# A nanobody against the ribosomal silencing factor RsfS

The surface this nanobody covers on RsfS, a ribosomal silencing factor from Bacteroidota, runs across several strands, the neighboring loops and part of a helix. It mixes aromatic and aliphatic side chains with charges of both signs.

Target sequence: MQEQSLLEAVIKGLQDKKASHINQLDLRELEHRIADYFIIAEAESKIQVRAIAQGVEDFALRMSKEKPYRTEGFENAEWIIVDFINIVVHIFQREARMHYQLEQLWGDAISTPIPD

Starting nanobody: QVQLVESGGGSVQAGGSLRLSCAASGNTSSIKSMGWFRQGPGKEREGVASIITSDGTTYYTDSVKGRFTISQDNAKNTIYLQMNSLKPEDTAMYFCAGTNRYAGRFLAPPFWGYWGRGTQVTVSS

Computed backbone of the complex, before any changes:
Amino acid sequence: MQEQSLLEAVIKGLQDKKASHINQLDLRELEHRIADYFIIAEAESKIQVRAIAQGVEDFALRMSKEKPYRTEGFENAEWIIVDFINIVVHIFQREARMHYQLEQLWGDAISTPIPD
Amino acid sequence: QVQLVESGGGSVQAGGSLRLSCAASGNTSSIKSMGWFRQGPGKEREGVASIITSDGTTYYTDSVKGRFTISQDNAKNTIYLQMNSLKPEDTAMYFCAGTNRYAGRFLAPPFWGYWGRGTQVTVSS
């Protein structure tokens, strides 16, 4: 698997679709890690959240030839999870991001803000 | 496919105890975490406890720490939830859940892929 290539593709998909406050959590040093990376971003509306998720999937396919293992929450679009197993992309409406606070839950991960 | 079957629910008075069981069957070799969730009347489904099946590491939500204990019997592909000092607030449908990931502290329902039908726990004052 080309993990770095997929990571780049995911980030480019988020940026292309104008996701906001993109943050990378590096989980690789954690015991019993759930993935190698979480990529977390937000948008203001459900329509934007869906468009971003589609963009991430499109870029992952075109740039890395990767399809997600699963995508959850697409219809409701308050929180869409695009799960590539070692990389998990979390795309939130802003209110849902403030509610779940994943960065706080994984405060022991290495956090790297990504330019929009 | 994985099937999860809960048992052990029922009615008790406050201060009492119950022990829930969840037997997993099917393609269970890929399951890395199992756990218990609950949904009270008019509330969202919330995580209660989880266990990493390979080494028995456990996680608990704050409201049950010291009262509930999750455990496992790997030979039977079964987890348990021992619930002591039960309160009326513990009244809920309790669901067994599983995932192919090391979910541990991540007790958010969307991340968990396998679910049982639930078993009702009712605690009267």
């Amino acid at each position: 698997m080309q993990e770095q290539s997929l990571l780049e593709a995911v980030i480019k998909g988020l940026q292309d679709k104008k996701a906001s406050h993109i943050n990378q959590l590096d989980l690789r040093e954690l015991e019993h890690r759930i993935a190698d990376y979480f990529i977390i971003a937000e948008a203001e509306s459900k329509i934007q959240v869906r468009a971003i998720a589609q963009g991430v999937e499109d870029f992952a396919l075109r740039m890395s030839k990767e399809k997600p293992y699963r995508t959850e929450g697409f219809e409701n679009a308050e929180w869409i999870i695009v799960d590539f197993i070692n990389i998990v992309v979390h795309i939130f409406q802003r209110e849902a991001r403030m509610h779940y606070q994943l960065e706080q839950l994984w405060g022991d991960a290495i956090s790297t803000p990504i330019p929009d | 496919q994985v099937q999860l079957v809960e048992s052990g629910g029922g009615s008790v008075q406050a201060g009492g105890s119950l022990r829930l069981s969840c037997a997993a069957s099917g393609n269970t070799s890929s399951i890395k975490s199992m756990g218990w969730f609950r949904q009270g009347p008019g509330k969202e489904r919330e995580g209660v406890a989880s266990i990493i099946t390979s080494d028995g590491t456990t996680y608990y939500t704050d409201s049950v720490k010291g009262r509930f204990t999750i455990s496992q019997d790997n030979a039977k592909n079964t987890i348990y939830l021992q619930m002591n000092s039960l309160k009326p607030e513990d009244t809920a449908m309790y669901f067994c859940a599983g995932t192919n990931r090391y979910a541990g502290r991540f007790l958010a329902p969307p991340f968990w892929g396998y679910w049982g039908r639930g078993t009702q726990v009712t605690v009267s004052s």

Residues are numbered sequentially along each chain, with no antibody numbering scheme. Every structure and every effect on binding here is computed rather than measured. Each mutant makes one change to the binder and is compared with the incumbent, the best design so far.

## Target H32 and the pocket around binder position 106

Is I52N predicted to be beneficial, detrimental or neutral? Neutral. The binder's I52, in CDR2, rests against target H32, while the polar asparagine finds no lasting partner. Elsewhere, binder D55 loses its hydrogen bond to H32, and binder P110 trades a backbone hydrogen bond to target R70 for contact with W79. The starting design remains the incumbent.

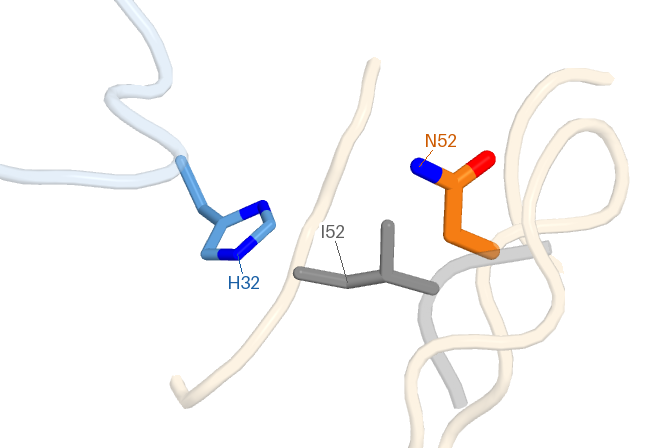
I52N beside target H32, with the old side chain in gray, the new one in orange and target residues in blue. Dashes in these pictures mark polar contacts in a single prediction; only those that persist from model to model count as bonds in the text.

Could F106L cost the binder some of its grip? No, the modelled grip stays about as before. F106, in CDR3, sits in a largely hydrophobic pocket formed by target I34, F38, W79, H90, L102 and W106. Leucine reaches only the tryptophans, which apparently suffices, but offers no reason to replace phenylalanine.

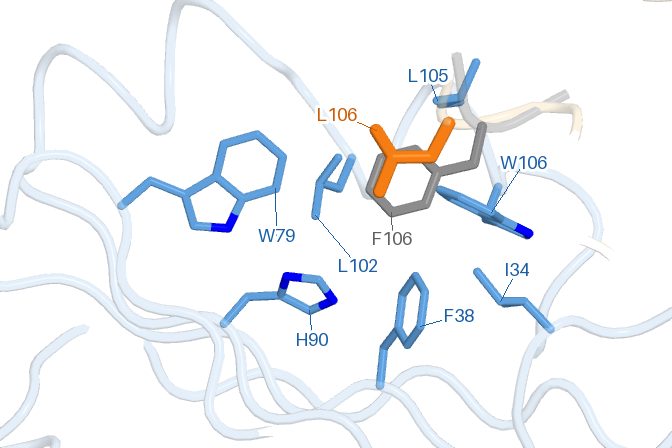
F106L among target I34, F38, W79, H90, L102 and W106.

What's the predicted verdict on F106I? No real change, so F106 stays. Isoleucine touches a different part of the same pocket: target F38, L102 and W106. Together with leucine, it suggests that a smaller nonpolar side chain can serve here without reproducing all of the ring's contacts.

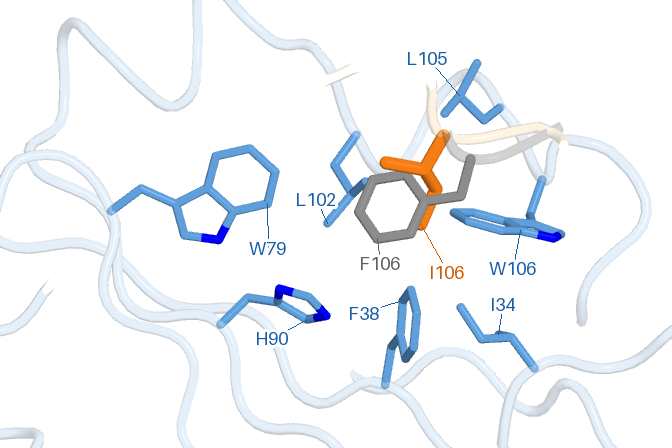
F106I with target F38, L102, W106 and the rest of the pocket.

## From target D83 across to H32

Would R101T be expected to mature affinity? No, predicted affinity erodes sharply. The binder's R101, in CDR3, forms a salt bridge with target D83, hydrogen bonds to the backbone of I34 and I85, and lies against the I85 side chain. The mutant yields no reliable bound structure, plausibly because threonine has neither the reach nor the charge for that network.

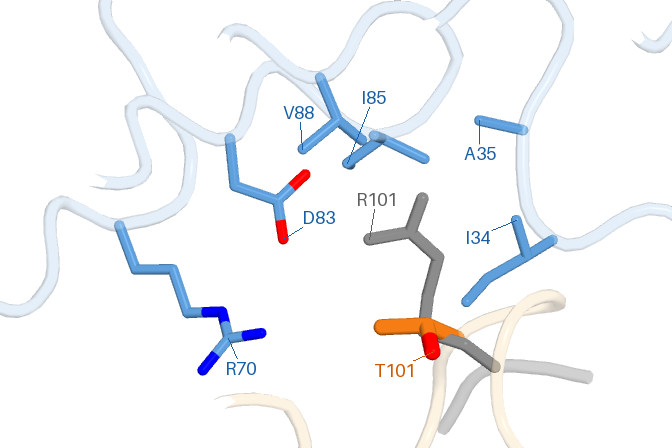
R101T laid onto the earlier design's pose, near target I34, D83 and I85.

Does F106D bind more strongly than the incumbent in the model? No, binding is predicted to weaken greatly, and the binder cannot be placed with confidence. Aspartate in the pocket would have to give up its surrounding water for mostly nonpolar neighbors such as target F38 and L102. That is a likely cost which leucine and isoleucine do not pay.

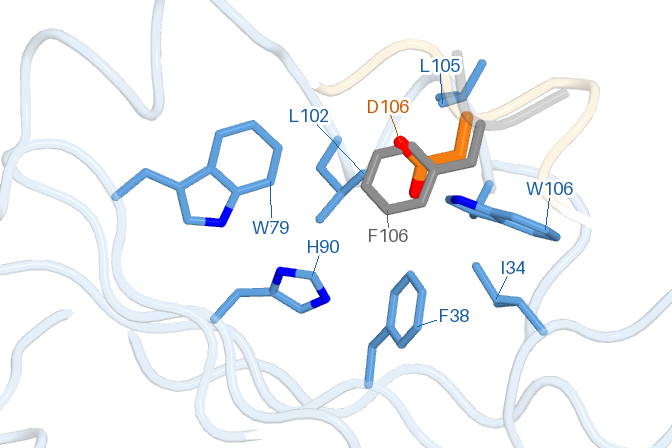
F106D at the pocket lined by target F38, W79, L102 and W106.

Does D55Y come out as helpful, harmful or neutral for predicted binding? Very harmful. Binder D55, in CDR2, hydrogen bonds to target H32 but also sits near the like charge of E31. Tyrosine removes that charge, yet no trustworthy complex emerges. The I52N mutant loses the same hydrogen bond without penalty, so tyrosine's bulk may be the trouble, though the contacts cannot settle it.

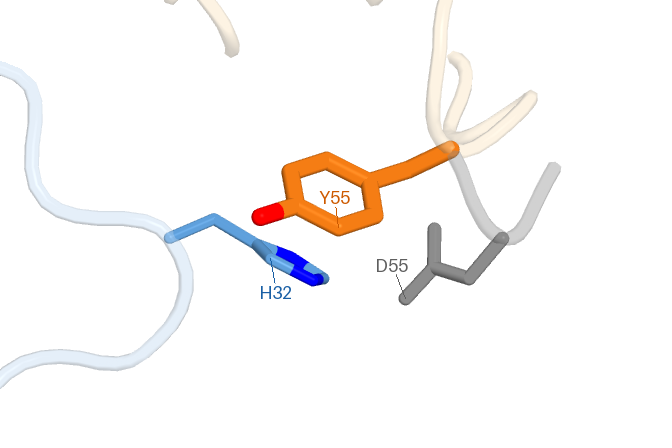
D55Y beside target H32.

Might I52V loosen the binder's hold? No, the computed hold is much the same. Valine, a carbon shorter than isoleucine, only grazes target H32, and binder D55 is no longer close to target E31. With asparagine also tolerated, packing at position 52 seems to contribute little. The incumbent keeps its isoleucine.

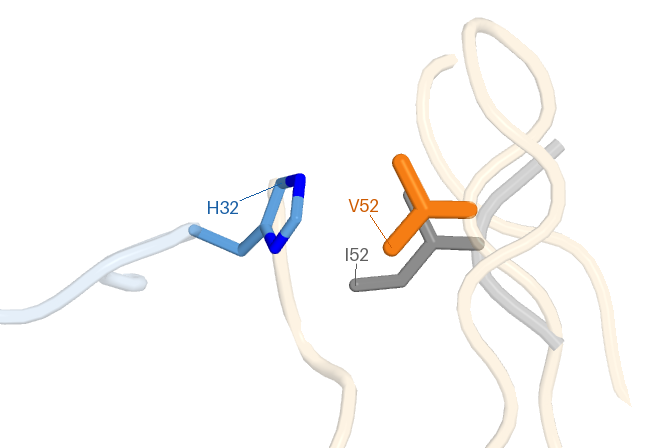
I52V next to target H32.

How does the model judge R101W? Very unfavorably: predicted binding is far weaker, with no dependable pose. Tryptophan is large, but it cannot pair a charge with target D83 or offer arginine's spread of hydrogen bond donors. Since both a small and a large replacement fare badly, arginine's chemistry probably matters more than its size.

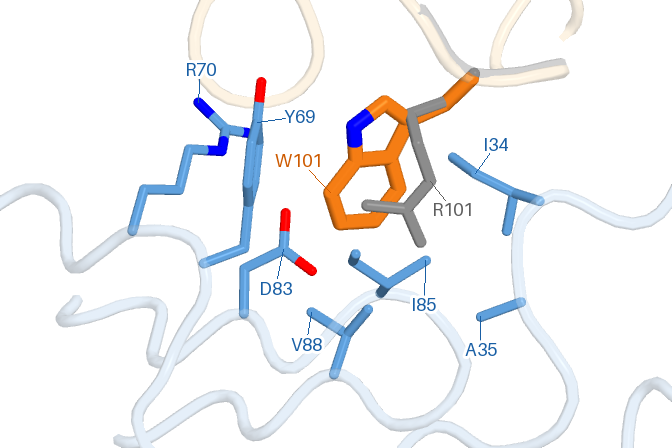
R101W laid onto the earlier design's pose, near target I34, Y69, D83 and I85.

## CDR3 along target H32, W79 and R70

Would Y102N count as an affinity-maturing change? No, predicted affinity stays flat, and the change is set aside. The binder's Y102 leans on target H32, and the much smaller asparagine does too. An aromatic ring appears unnecessary for this contact.

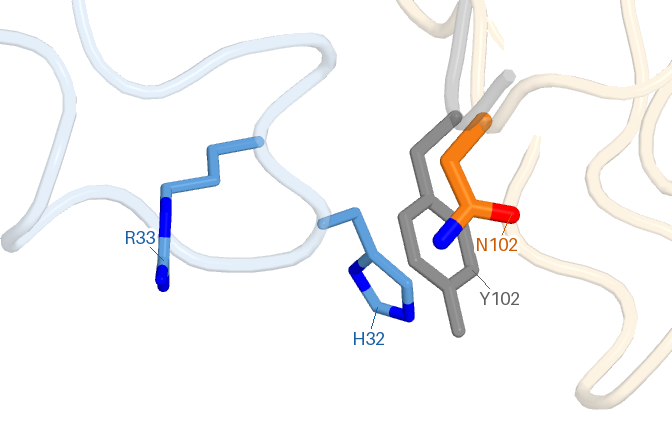
Y102N near target H32 and R33.

Is P110R expected to outbind the incumbent? No, it roughly matches it. Binder P110 hydrogen bonds to target R70 through its backbone. Arginine keeps that bond, adds one to the backbone of W79, and lies across W79 and I81. The extra contacts bring no predicted gain, perhaps because ordering a long, flexible side chain has its own cost. Proline stays.

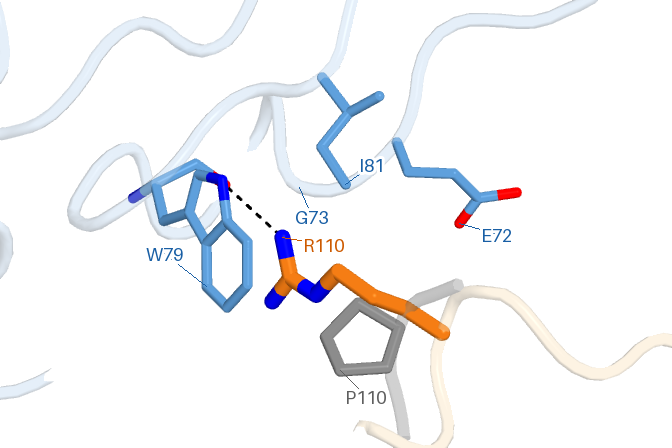
P110R near target E72, G73, W79 and I81.

Beneficial, detrimental or neutral: which describes Y102I in the predictions? Beneficial, and this mutant becomes the incumbent. Isoleucine meets target H32, just as tyrosine and asparagine do, so that contact alone doesn't explain the gain. Elsewhere, binder D55 is no longer near target E31, and P110 loses its backbone bond to R70, but both shifts also occur in the neutral I52N mutant. Isoleucine's branched shape may simply suit the loop better.

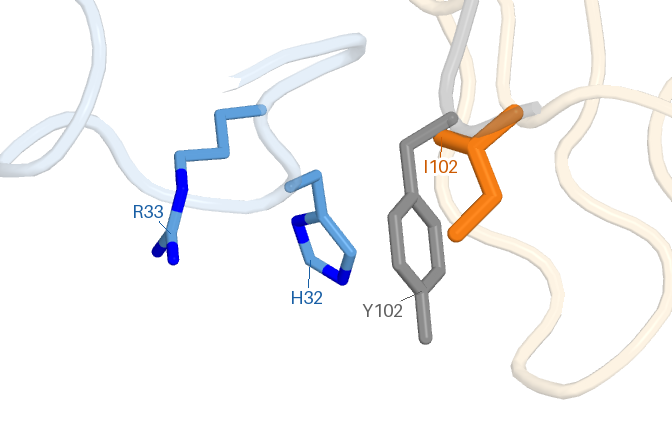
Y102I near target H32 and R33.

Could T99V, added on top of Y102I, cost some grip? No, the predicted grip tightens, and the change is carried forward. Threonine and valine at this CDR3 position both merely brush target R70, so the contacts offer no explanation. Swapping a hydroxyl for a methyl keeps the shape while removing polarity, which might help the binder's own packing.

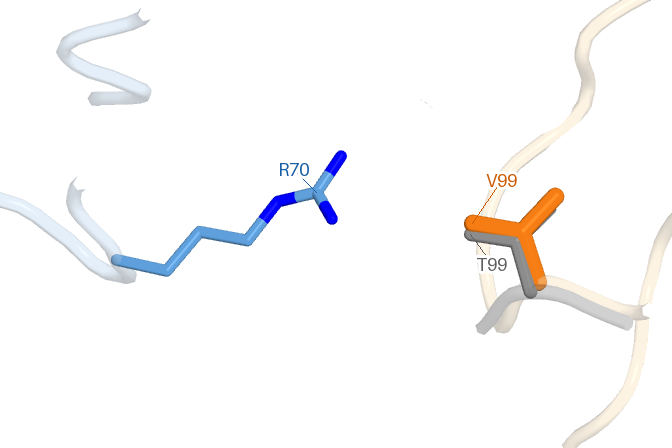
T99V near target R70.

## The aliphatic patch around target I34

What's the computed verdict on F111W? Very favorable: predicted binding is much stronger, and the incumbent now carries Y102I, T99V and F111W. Before the change, binder F111 touches target I34 and I81, with its backbone hydrogen bonded to R70. Tryptophan keeps all of this and also packs against R70 and V88, while binder R101 gains contact with target Y69. The broader ring probably covers this nonpolar patch more completely.

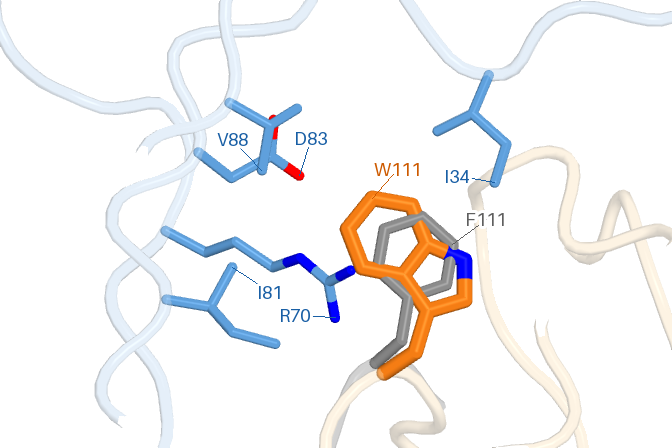
F111W among target I34, R70, I81, D83 and V88.

Would A103M be predicted to mature affinity? No, it erodes modelled affinity severely. Binder A103, in CDR3, hardly reaches target I34, whereas methionine presses against it. The neighbors then rearrange: binder R101 leaves target Y69 and I85 for I34, F106 loses F38, and W111 picks up H90. The new contact seems to come at the price of crowding side chains that were already well placed, so alanine stays.

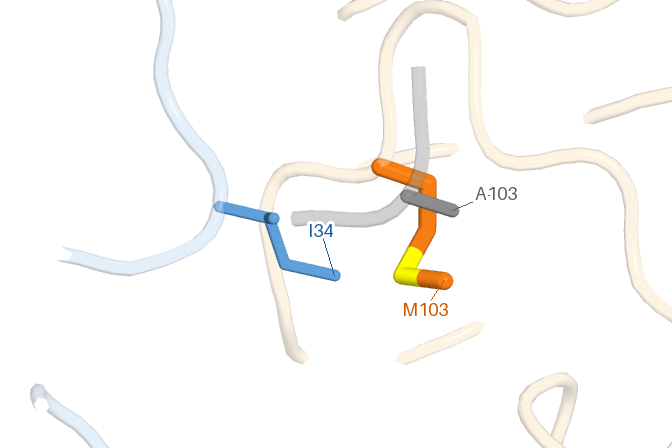
A103M beside target I34.

## Target L105, W106 and D108, and the adjoining pocket

Does R105A give stronger predicted binding than the incumbent? No, far weaker. The binder's R105, in CDR3, lies along target L105 and W106, hydrogen bonds to the L105 backbone and forms a salt bridge with D108. Alanine keeps no stable contact with the target. The losses also spread, as binder T57 parts from target H32 and W111 stops packing against R70. R105 looks like an anchor for this side of the interface.

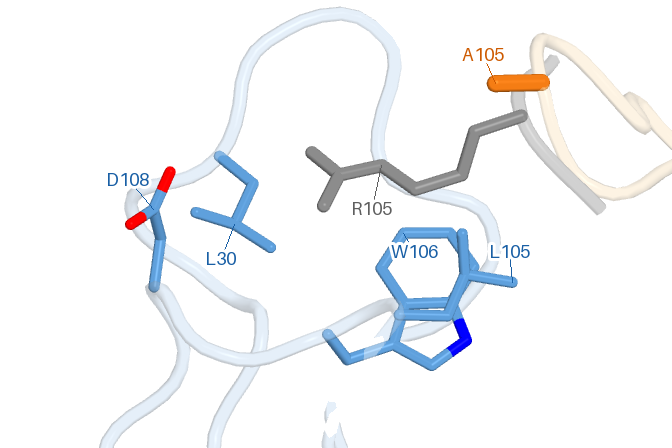
R105A near target L30, L105, W106 and D108.

Is R105K modelled as a gain, a loss or neither? A clear loss, though smaller than with alanine. Lysine preserves the packing on target L105 and W106 and the hydrogen bond to the backbone, but the salt bridge to D108 disappears. Positive charge alone is apparently not enough: arginine's longer reach and forked tip may be what let it serve both partners at once.

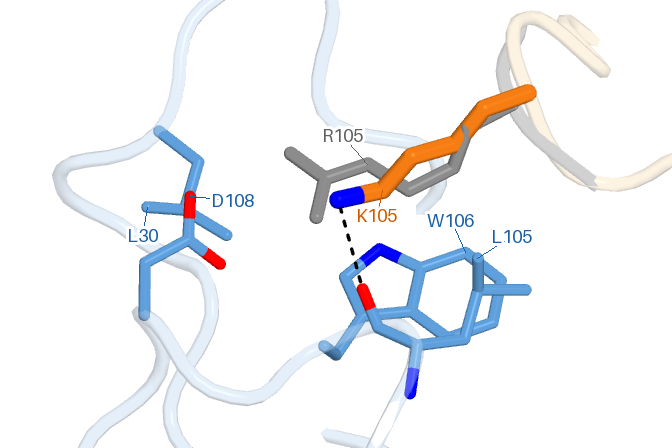
R105K near target L30, L105, W106 and D108.

Could F106Y weaken the binder's grip? Yes, the predicted grip loosens greatly, and phenylalanine is kept. Tyrosine touches the same pocket residues and even adds a hydrogen bond to target H90, so the contacts alone don't account for the drop. One reading is that the hydroxyl is costly to bury or hard to fit, and the new bond cannot repay that. This agrees with the earlier mutants, where nonpolar leucine and isoleucine are tolerated and aspartate is not.

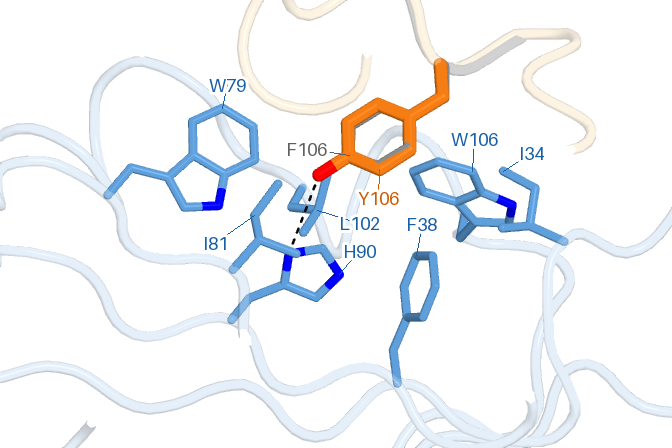
F106Y among target I34, F38, W79, H90, L102 and W106.

## What RsfS wants from a binder

The best design overall combines T99V, Y102I and F111W. It is predicted to bind far better than the starting nanobody, and its interface is modelled with confidence.

Final nanobody: QVQLVESGGGSVQAGGSLRLSCAASGNTSSIKSMGWFRQGPGKEREGVASIITSDGTTYYTDSVKGRFTISQDNAKNTIYLQMNSLKPEDTAMYFCAGVNRIAGRFLAPPWWGYWGRGTQVTVSS

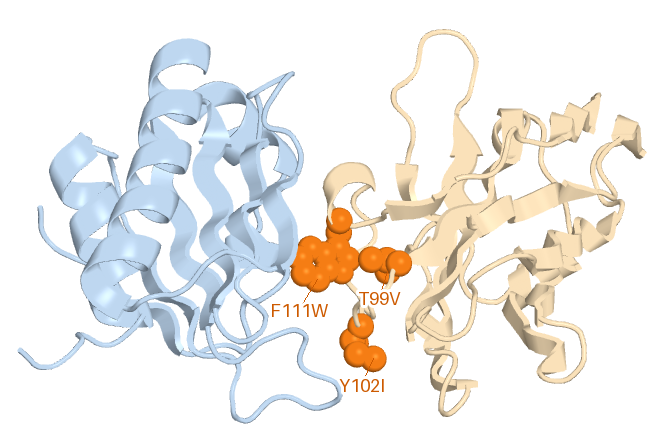
The whole final complex, with the target in pale blue, the binder in pale orange and the side chains that differ from the start as orange spheres.

The predictions favor an interface carried by CDR3, with a pair of arginines and a pair of nonpolar anchors. Binder R101 engages target D83 and the I85 backbone, while R105 spans L105, W106 and D108, a job that lysine only partly manages. Position 106 needs a nonpolar side chain for the pocket around target F38, W79, L102 and W106. Phenylalanine suits it, and leucine and isoleucine do about as well in the starting design. At position 111, tryptophan gives the largest predicted gain, lying over target I34, R70, I81 and V88.

Around those anchors, the models prefer valine at binder position 99 and isoleucine at 102, for reasons the contacts leave open. Positions 52 and 110 tolerate the changes tried without benefiting from them.

The predictions argue against replacing either arginine, putting a charge or hydroxyl at binder position 106, or adding bulk in place of D55 or A103. They also caution against trusting a new contact for its own sake: P110R, A103M and F106Y each make one, and none is predicted to bind better.